# An antibody Fv against a DUF481 protein from Ignavibacteria

A lysine on a target loop, surrounded by acidic and aromatic side chains from both antibody chains, distinguished this site on a DUF481 domain-containing protein from Ignavibacteria. All structures and binding outcomes here were computed, not measured.

Target sequence, possibly a single domain: MIAAGLGNTWVDNKNTRFKTDYSFTYSFQSDVVKNPFVKNNFPGLRFTYNFWHNLTASTDFESIFIADWNLDNSKDVRIDFYNALPIKISEVFSLKPSLQLLWRNEPSLTEIDLFGSNGTPAGTTVLTPLKKLDSLFSLTLVVKI

Starting Fv: VH: EVQLVQSGAEVKKPGASVKVSCKASGYNPADRYWYWVRQAPGQGLEWIGEIDTNYDEINFNEKFKSRATLTVDTSTSTAYLELSSLRSEDTAVYYCARDQYYGYWGQGTLVTVSS VL: DIQMTQSPSSLSASVGDRVTITCKASQNVNNQLAWFQQKPGKAPKGLIYSASTLQSGVPSRFSGSGSGTDFTLTISSLQPEDFATYYCQQNYSLPDTFGQGTKVEIK

Here is the predicted structure of the unmutated complex.
């Protein structure tokens, strides 16, 4: 992905930082299965924010949001939303619980069968979307050398 | 309870450097910042700079940025302020402080700069 | 830089009096305002942080109020041990800055 854009800093003080970025992008994609009707390269728009806030002396909150919009397919919107709580335990150790949410407006499709009024297969299928949202919780130990 | 013990008084000539130490007697997760503040005789308090130990980020008052160095030795829990190119106007009591809200203060170190 | 201006520069009061010291910031500091007490020959001692929260071990006769740019330290009944110089301080924006101080003298 190649990107060029503009950023703006809304808040920048000792306890809070909030910044947004707005980019024009060009993406390069490789398919697992070749499809001559699907573009592998496309222009896009990216919006990001970075938010940081001090909660206590030992604990901060950080949040990163990335939204990508494929300009060649207006329904292709992808979001990466990351949140974490860095916690200082000692002079050398920190703990960082985090939650990452990955969302796609246009997930992959799969086929399911239809059934007739007597419970037998009708011989046709319909497409249904796969899960739009994936989530990952992580607990990271950070060691400061 | 955390206690901060600073190095002893110093007398310096103009143009010299001074290095003031500040030793903490333990660790508290709330002890995120090392602060340095000075007070000239008969005057108010002036912030010199800080170390945020969560990110190893050092910030200075612009007045001191070219002459001041802040360091921490984590193995001894000791912070250092070094101030170079001393002038008579640098005669002051130098304090270290800790805690996000300046909850612990050292006893102060008198630095006298005279010819 | 955010300038902190205290009023008055000095005052004289009797034991038992209610004492009020004001602090004005040149810019918004939200509630990130602290008050310190300093006696001659001693390091400053924290009294109040976050505009109104008492530090541990500070007598309840001390109170703080205000937000934004205008702040007040109140001593509800002045005691002989309260003879000192008082400083306000903001830590909202770098550099941290202190007021010029208010000297409280016992009549």

Numbering runs sequentially along each chain. Antibody residues are marked heavy-chain or light-chain; unmarked residues belong to the target.

That lysine, Lys14, formed salt bridges with heavy-chain Glu50 and light-chain Asp96. Elsewhere, heavy-chain Arg32, Asp56 and Glu57 paired with Asp60, Lys144 and Arg17, respectively.

## The Trp52 strand and the Lys14 loop

The first mutant combined heavy-chain p.Tyr27Asn and p.Tyr55Leu with light-chain p.Asn91Ile, and seemed to hurt predicted binding. Heavy-chain Tyr27 had rested against Ser90 and Glu91, heavy-chain Tyr55 had hydrogen-bonded to Trp52 and Asp60, and light-chain Asn91 had grazed Lys14. Leucine cannot make those hydrogen bonds, but the mutant had no reliable pose, and no single swap could be blamed.

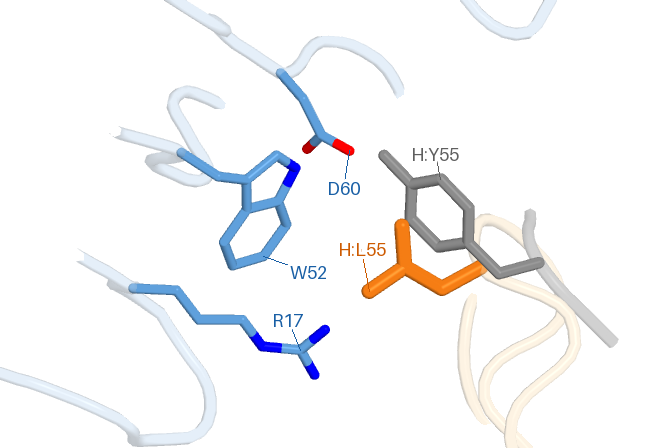
Heavy-chain p.Tyr55Leu near Arg17, Trp52 and Asp60, with the old side chain gray, the new one orange and target residues blue. Throughout, dashed lines are the polar contacts of just the one model drawn; some don't hold up in repeat predictions, and the text doesn't count them.

Between the starting design and a mutant with light-chain p.Asn30Asp and p.Tyr92Phe, the better predicted binder was the mutant. Light-chain Phe92 lost the hydrogen bond to Asn13 but kept the packing there and the backbone bond to Lys14, so the hydroxyl appeared dispensable. Light-chain residue 30 made no lasting contact in either form, while heavy-chain Tyr55 gained packing against Trp52. Both swaps entered the working design.

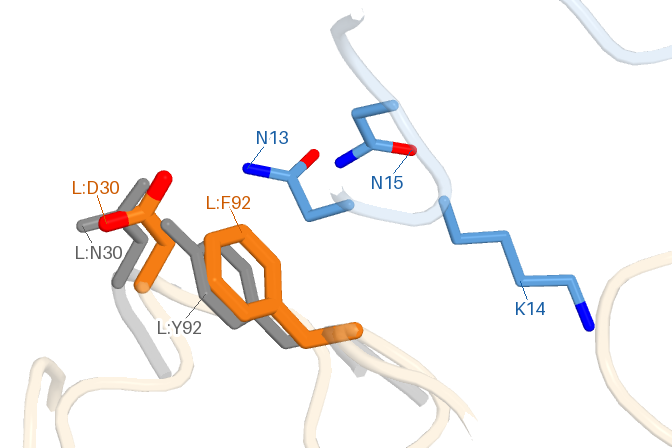
Light-chain p.Tyr92Phe and p.Asn30Asp, shown with Asn13, Lys14 and Asn15.

## Around Ala57 and Lys144

Heavy-chain p.Gln100Asn with light-chain p.Phe92Tyr made predicted binding much weaker. Heavy-chain Gln100, in CDR-H3, had hydrogen-bonded to the target's Asn54 and the Ala57 backbone. The shorter asparagine may have fallen short of them, though the placement was too uncertain to tell, and the restored tyrosine could have contributed.

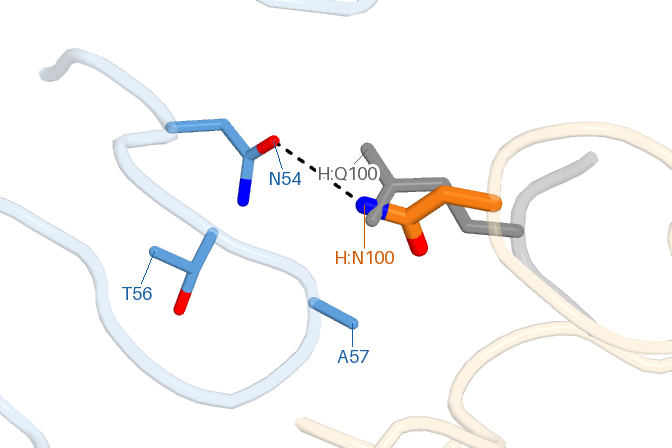
Heavy-chain p.Gln100Asn beside the target's Asn54, Thr56 and Ala57.

Heavy-chain p.Thr53Tyr alone appeared to damage predicted binding severely. The threonine's backbone had hydrogen-bonded to Lys88 and Lys144, and the mutant found no dependable pose. A large ring probably did not fit where CDR-H2 approached so closely.

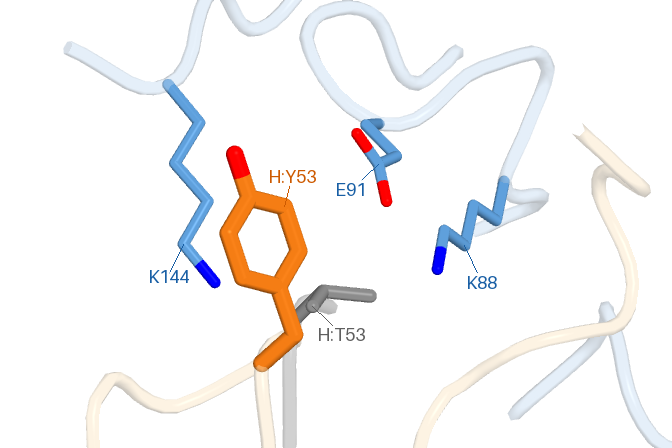
Heavy-chain p.Thr53Tyr with Lys88, Glu91 and Lys144.

Against a mutant with heavy-chain p.Gln100Glu and light-chain p.Phe92Tyr, the working design was the better predicted binder. Glutamate kept the Ala57 backbone bond but lost the Ala57 packing and the bond to the target's Asn54; light-chain Tyr92 matched the phenylalanine's contacts. Both mutants at heavy-chain position 100 carried this tyrosine, so glutamate's milder penalty suggested that reach mattered, perhaps along with a neutral amide.

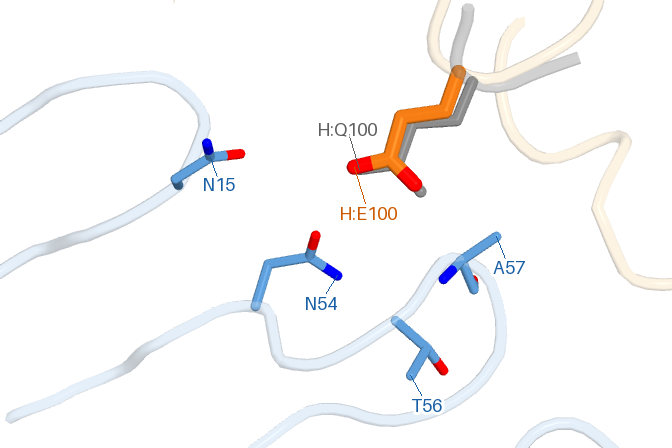
Heavy-chain p.Gln100Glu among the target's Asn15, Asn54, Thr56 and Ala57.

Heavy-chain p.Arg32Leu, p.Asp56Trp and p.Gln100Tyr together weakened predicted binding sharply. They removed the charges that had paired with Asp60 and Lys144, and the amide beside Ala57. Bulky or hydrophobic replacements plausibly suited these polar partners poorly, but no credible pose emerged.

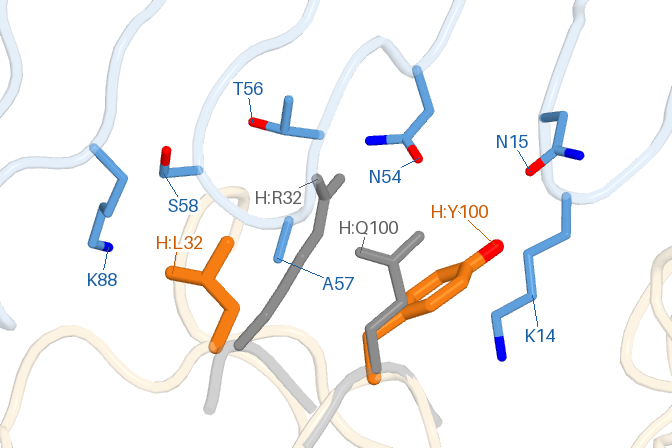
Heavy-chain p.Gln100Tyr and p.Arg32Leu, laid onto the earlier design's pose, near the target's Lys14, Asn15, Asn54, Ala57 and Lys88.

Heavy-chain p.Tyr27Asn and p.Asp56Arg with light-chain p.Phe92Tyr seemed to hurt greatly in the prediction. The binding mode became uncertain. Arginine replaced the acidic partner of Lys144 with a like charge, a likely liability, although the loss of the ring against Ser90 and Glu91 and the returning light-chain hydroxyl were not separated from it.

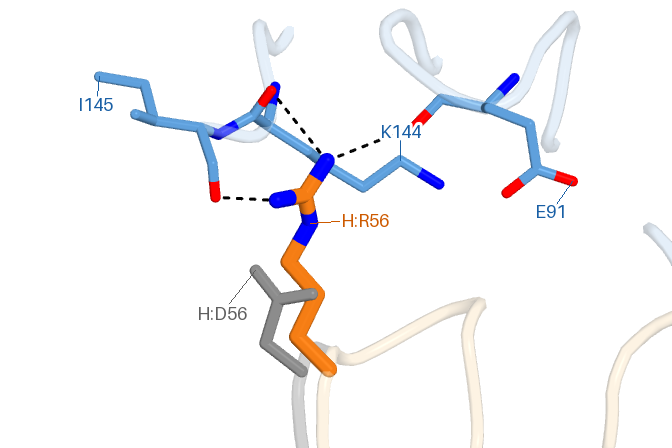
Heavy-chain p.Asp56Arg with Glu91, Lys144 and Ile145.

## From Asp12 to Arg17

Of the working design and the light-chain p.Ser93Ile mutant, the mutant was predicted to bind better. Serine had made no persistent contact, isoleucine only brushed Asp12 and Asn13, and the salt bridge from light-chain Asp96 to Lys14 dropped out. These contacts did not explain the gain. The swap was carried forward.

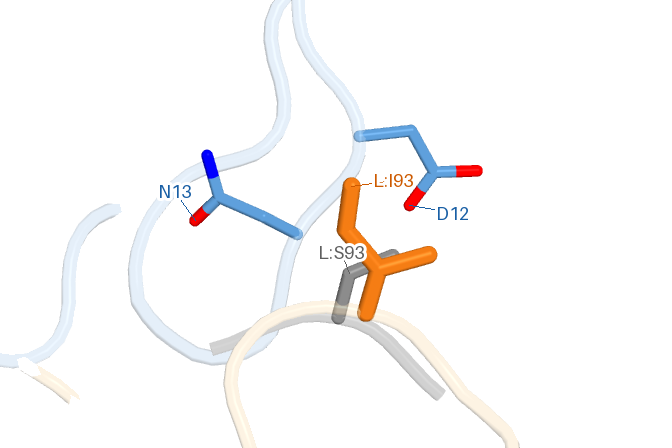
Light-chain p.Ser93Ile beside Asp12 and Asn13.

Heavy-chain p.Tyr33Lys with p.Glu57Gly made expected binding far weaker, leaving no trustworthy pose. The first put a positive charge where a ring had lain against Lys14, and the second removed the salt bridge to Arg17. Either could have been costly beside this basic stretch.

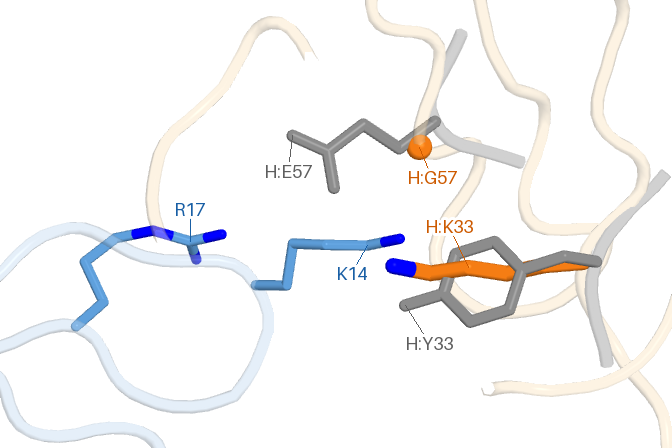
Heavy-chain p.Tyr33Lys and p.Glu57Gly with Lys14 and Arg17.

## Asp60 and the loop from Pro86 to Glu91

Heavy-chain p.Tyr55Trp looked very harmful to modelled binding. Tryptophan extended its packing to Glu62 and Pro86 and still hydrogen-bonded to Asp60, but lost the hydrogen bond to Trp52. Bonds from heavy-chain Arg32 to the Ala57 backbone and from the heavy-chain Thr53 backbone to Lys88 also went, though that threonine found another bond to Lys88. The larger ring may have displaced its neighbors.

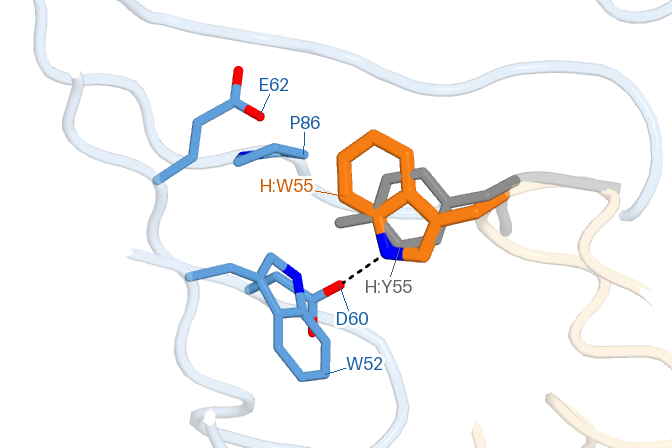
Heavy-chain p.Tyr55Trp with Trp52, Asp60, Glu62 and Pro86.

Between the working design and a mutant with heavy-chain p.Asp31Thr and p.Asn54Leu plus light-chain p.Leu94Phe, the mutant was by far the better predicted binder. Heavy-chain Leu54 traded a bond to the Ala57 backbone for packing along Pro86, Ile87 and Lys88, a largely nonpolar surface suited to leucine. At positions previously without stable contacts, heavy-chain Thr31 settled against Ser90 and Glu91, and light-chain Phe94 against Lys14. Heavy-chain Tyr27 and Tyr33 gave up packing on those same residues, while heavy-chain Asn28 gained a hydrogen bond to Glu91. The swaps shared the credit, and all joined the working design.

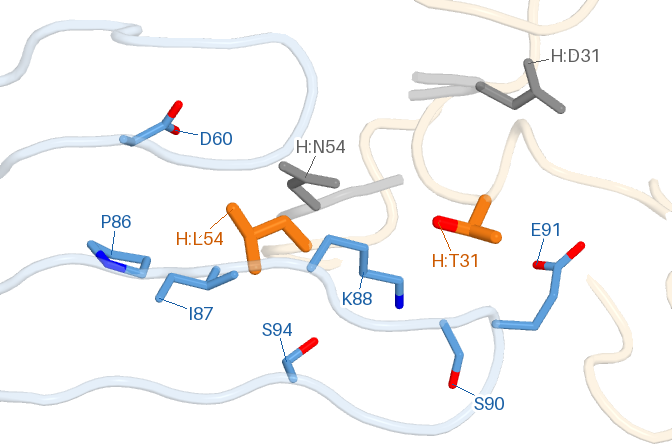
Heavy-chain p.Asn54Leu and p.Asp31Thr near Asp60, Pro86, Ile87, Lys88, Ser90 and Glu91.

Heavy-chain p.Leu54Phe with light-chain p.Phe92Val made predicted binding much weaker. The new ring kept leucine's contacts and reached Ser94, and valine retained the contacts with Asn13 and Lys14. However, heavy-chain Asn28 and Thr31 lost their hold on the Ser90–Glu91 segment.

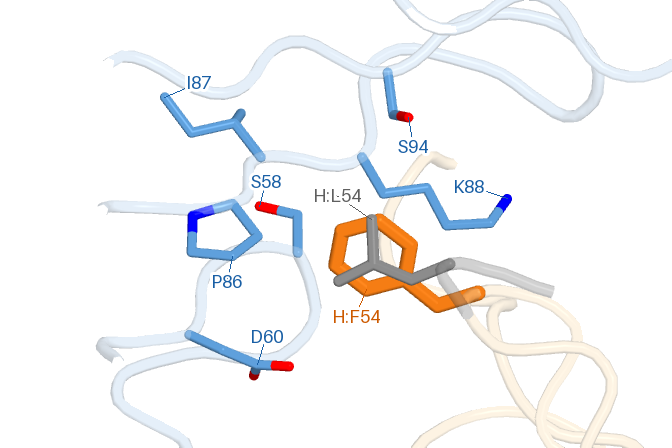
Heavy-chain p.Leu54Phe among Ser58, Asp60, Pro86, Ile87, Lys88 and Ser94.

Heavy-chain p.Leu54Phe alone seemed to hurt predicted binding. It covered the same residues as leucine, but heavy-chain Thr31 again left Ser90 and Glu91, suggesting that the ring disturbed the neighboring fit. The smaller penalty implied that light-chain Val92 had added to the previous loss.

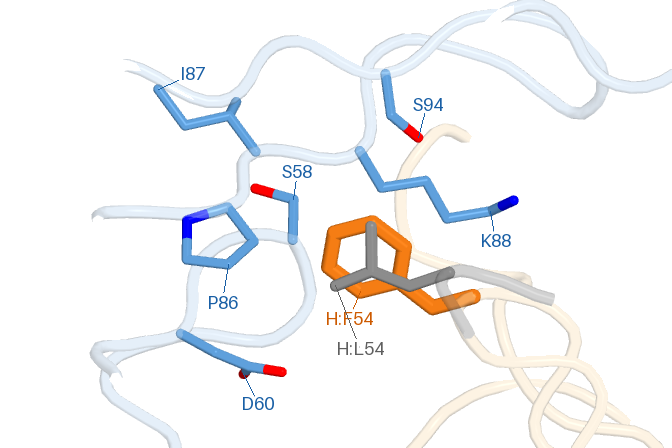
Heavy-chain p.Leu54Phe as a single swap, near Asp60, Pro86, Ile87 and Lys88.

Compared with a mutant carrying heavy-chain p.Asn28Gln and light-chain p.Phe92Trp, the working design was expected to bind better. Tryptophan added packing against Asn15, but the longer glutamine only skimmed Glu91, where asparagine had hydrogen-bonded. Heavy-chain Thr31 also lost its packing. Either enlargement might have shifted the interface.

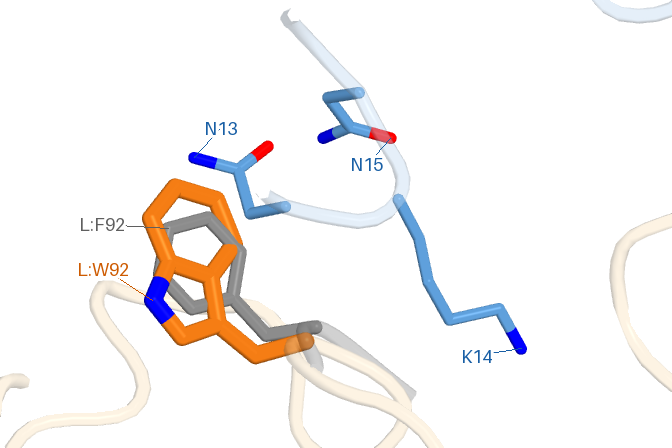
Light-chain p.Phe92Trp with Asn13, Lys14 and Asn15.

Heavy-chain p.Thr31Asp and p.Leu54Phe with light-chain p.Phe94Leu made modelled binding weaker. Heavy-chain Phe54 additionally touched Asp60, heavy-chain Asp31 exchanged the threonine's packing for a backbone bond to Lys88, and light-chain Leu94 left Lys14. Heavy-chain Tyr27 and Tyr33 regained contacts, perhaps compensating in part, since the penalty was broadly like that of p.Leu54Phe alone.

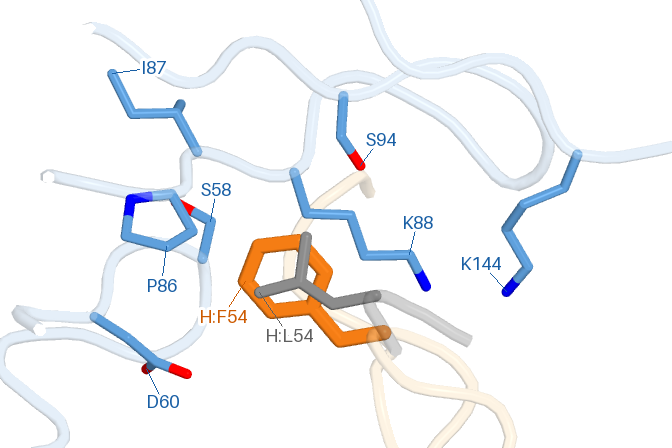
Heavy-chain p.Leu54Phe with Asp60, Pro86, Ile87, Lys88 and Lys144.

## The whole interface

The best design carried heavy-chain p.Asp31Thr and p.Asn54Leu with light-chain p.Asn30Asp, p.Tyr92Phe, p.Ser93Ile and p.Leu94Phe. It had a confidently modelled interface and was predicted to bind far better than the start.

Final Fv: VH: EVQLVQSGAEVKKPGASVKVSCKASGYNPATRYWYWVRQAPGQGLEWIGEIDTLYDEINFNEKFKSRATLTVDTSTSTAYLELSSLRSEDTAVYYCARDQYYGYWGQGTLVTVSS VL: DIQMTQSPSSLSASVGDRVTITCKASQNVDNQLAWFQQKPGKAPKGLIYSASTLQSGVPSRFSGSGSGTDFTLTISSLQPEDFATYYCQQNFIFPDTFGQGTKVEIK

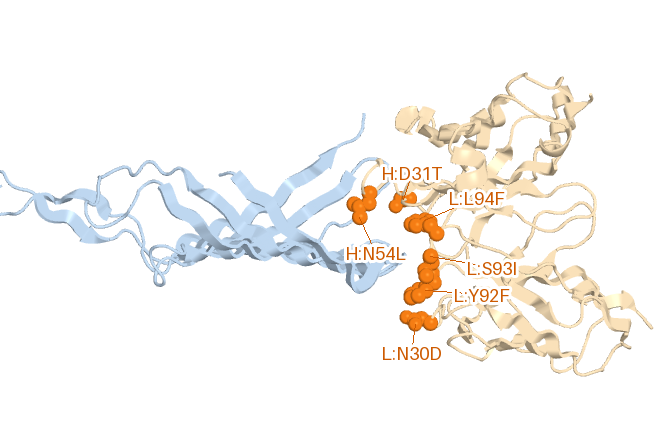
The final complex, with the target pale blue, the binder pale orange and side chains that differ from the start as orange spheres.

The predictions favored complementary charges: heavy-chain Glu50 and light-chain Asp96 at Lys14, and heavy-chain Glu57 at Arg17, Asp56 at Lys144 and Arg32 at Asp60. They favored a compact heavy-chain Thr53, the hydrogen bonds of heavy-chain Tyr55 and the long amide of heavy-chain Gln100. The preferred packing placed heavy-chain Leu54 on Pro86–Lys88, the small polar heavy-chain Asn28 and Thr31 at Ser90–Glu91, and light-chain Phe92 and Phe94 on Asn13–Lys14, though several of these were tested only in combination.

The swaps to avoid, by these predictions, were those that broke charge pairs or enlarged heavy-chain residues 53, 54 and 55, where extra bulk fared worse even when it touched more of the target.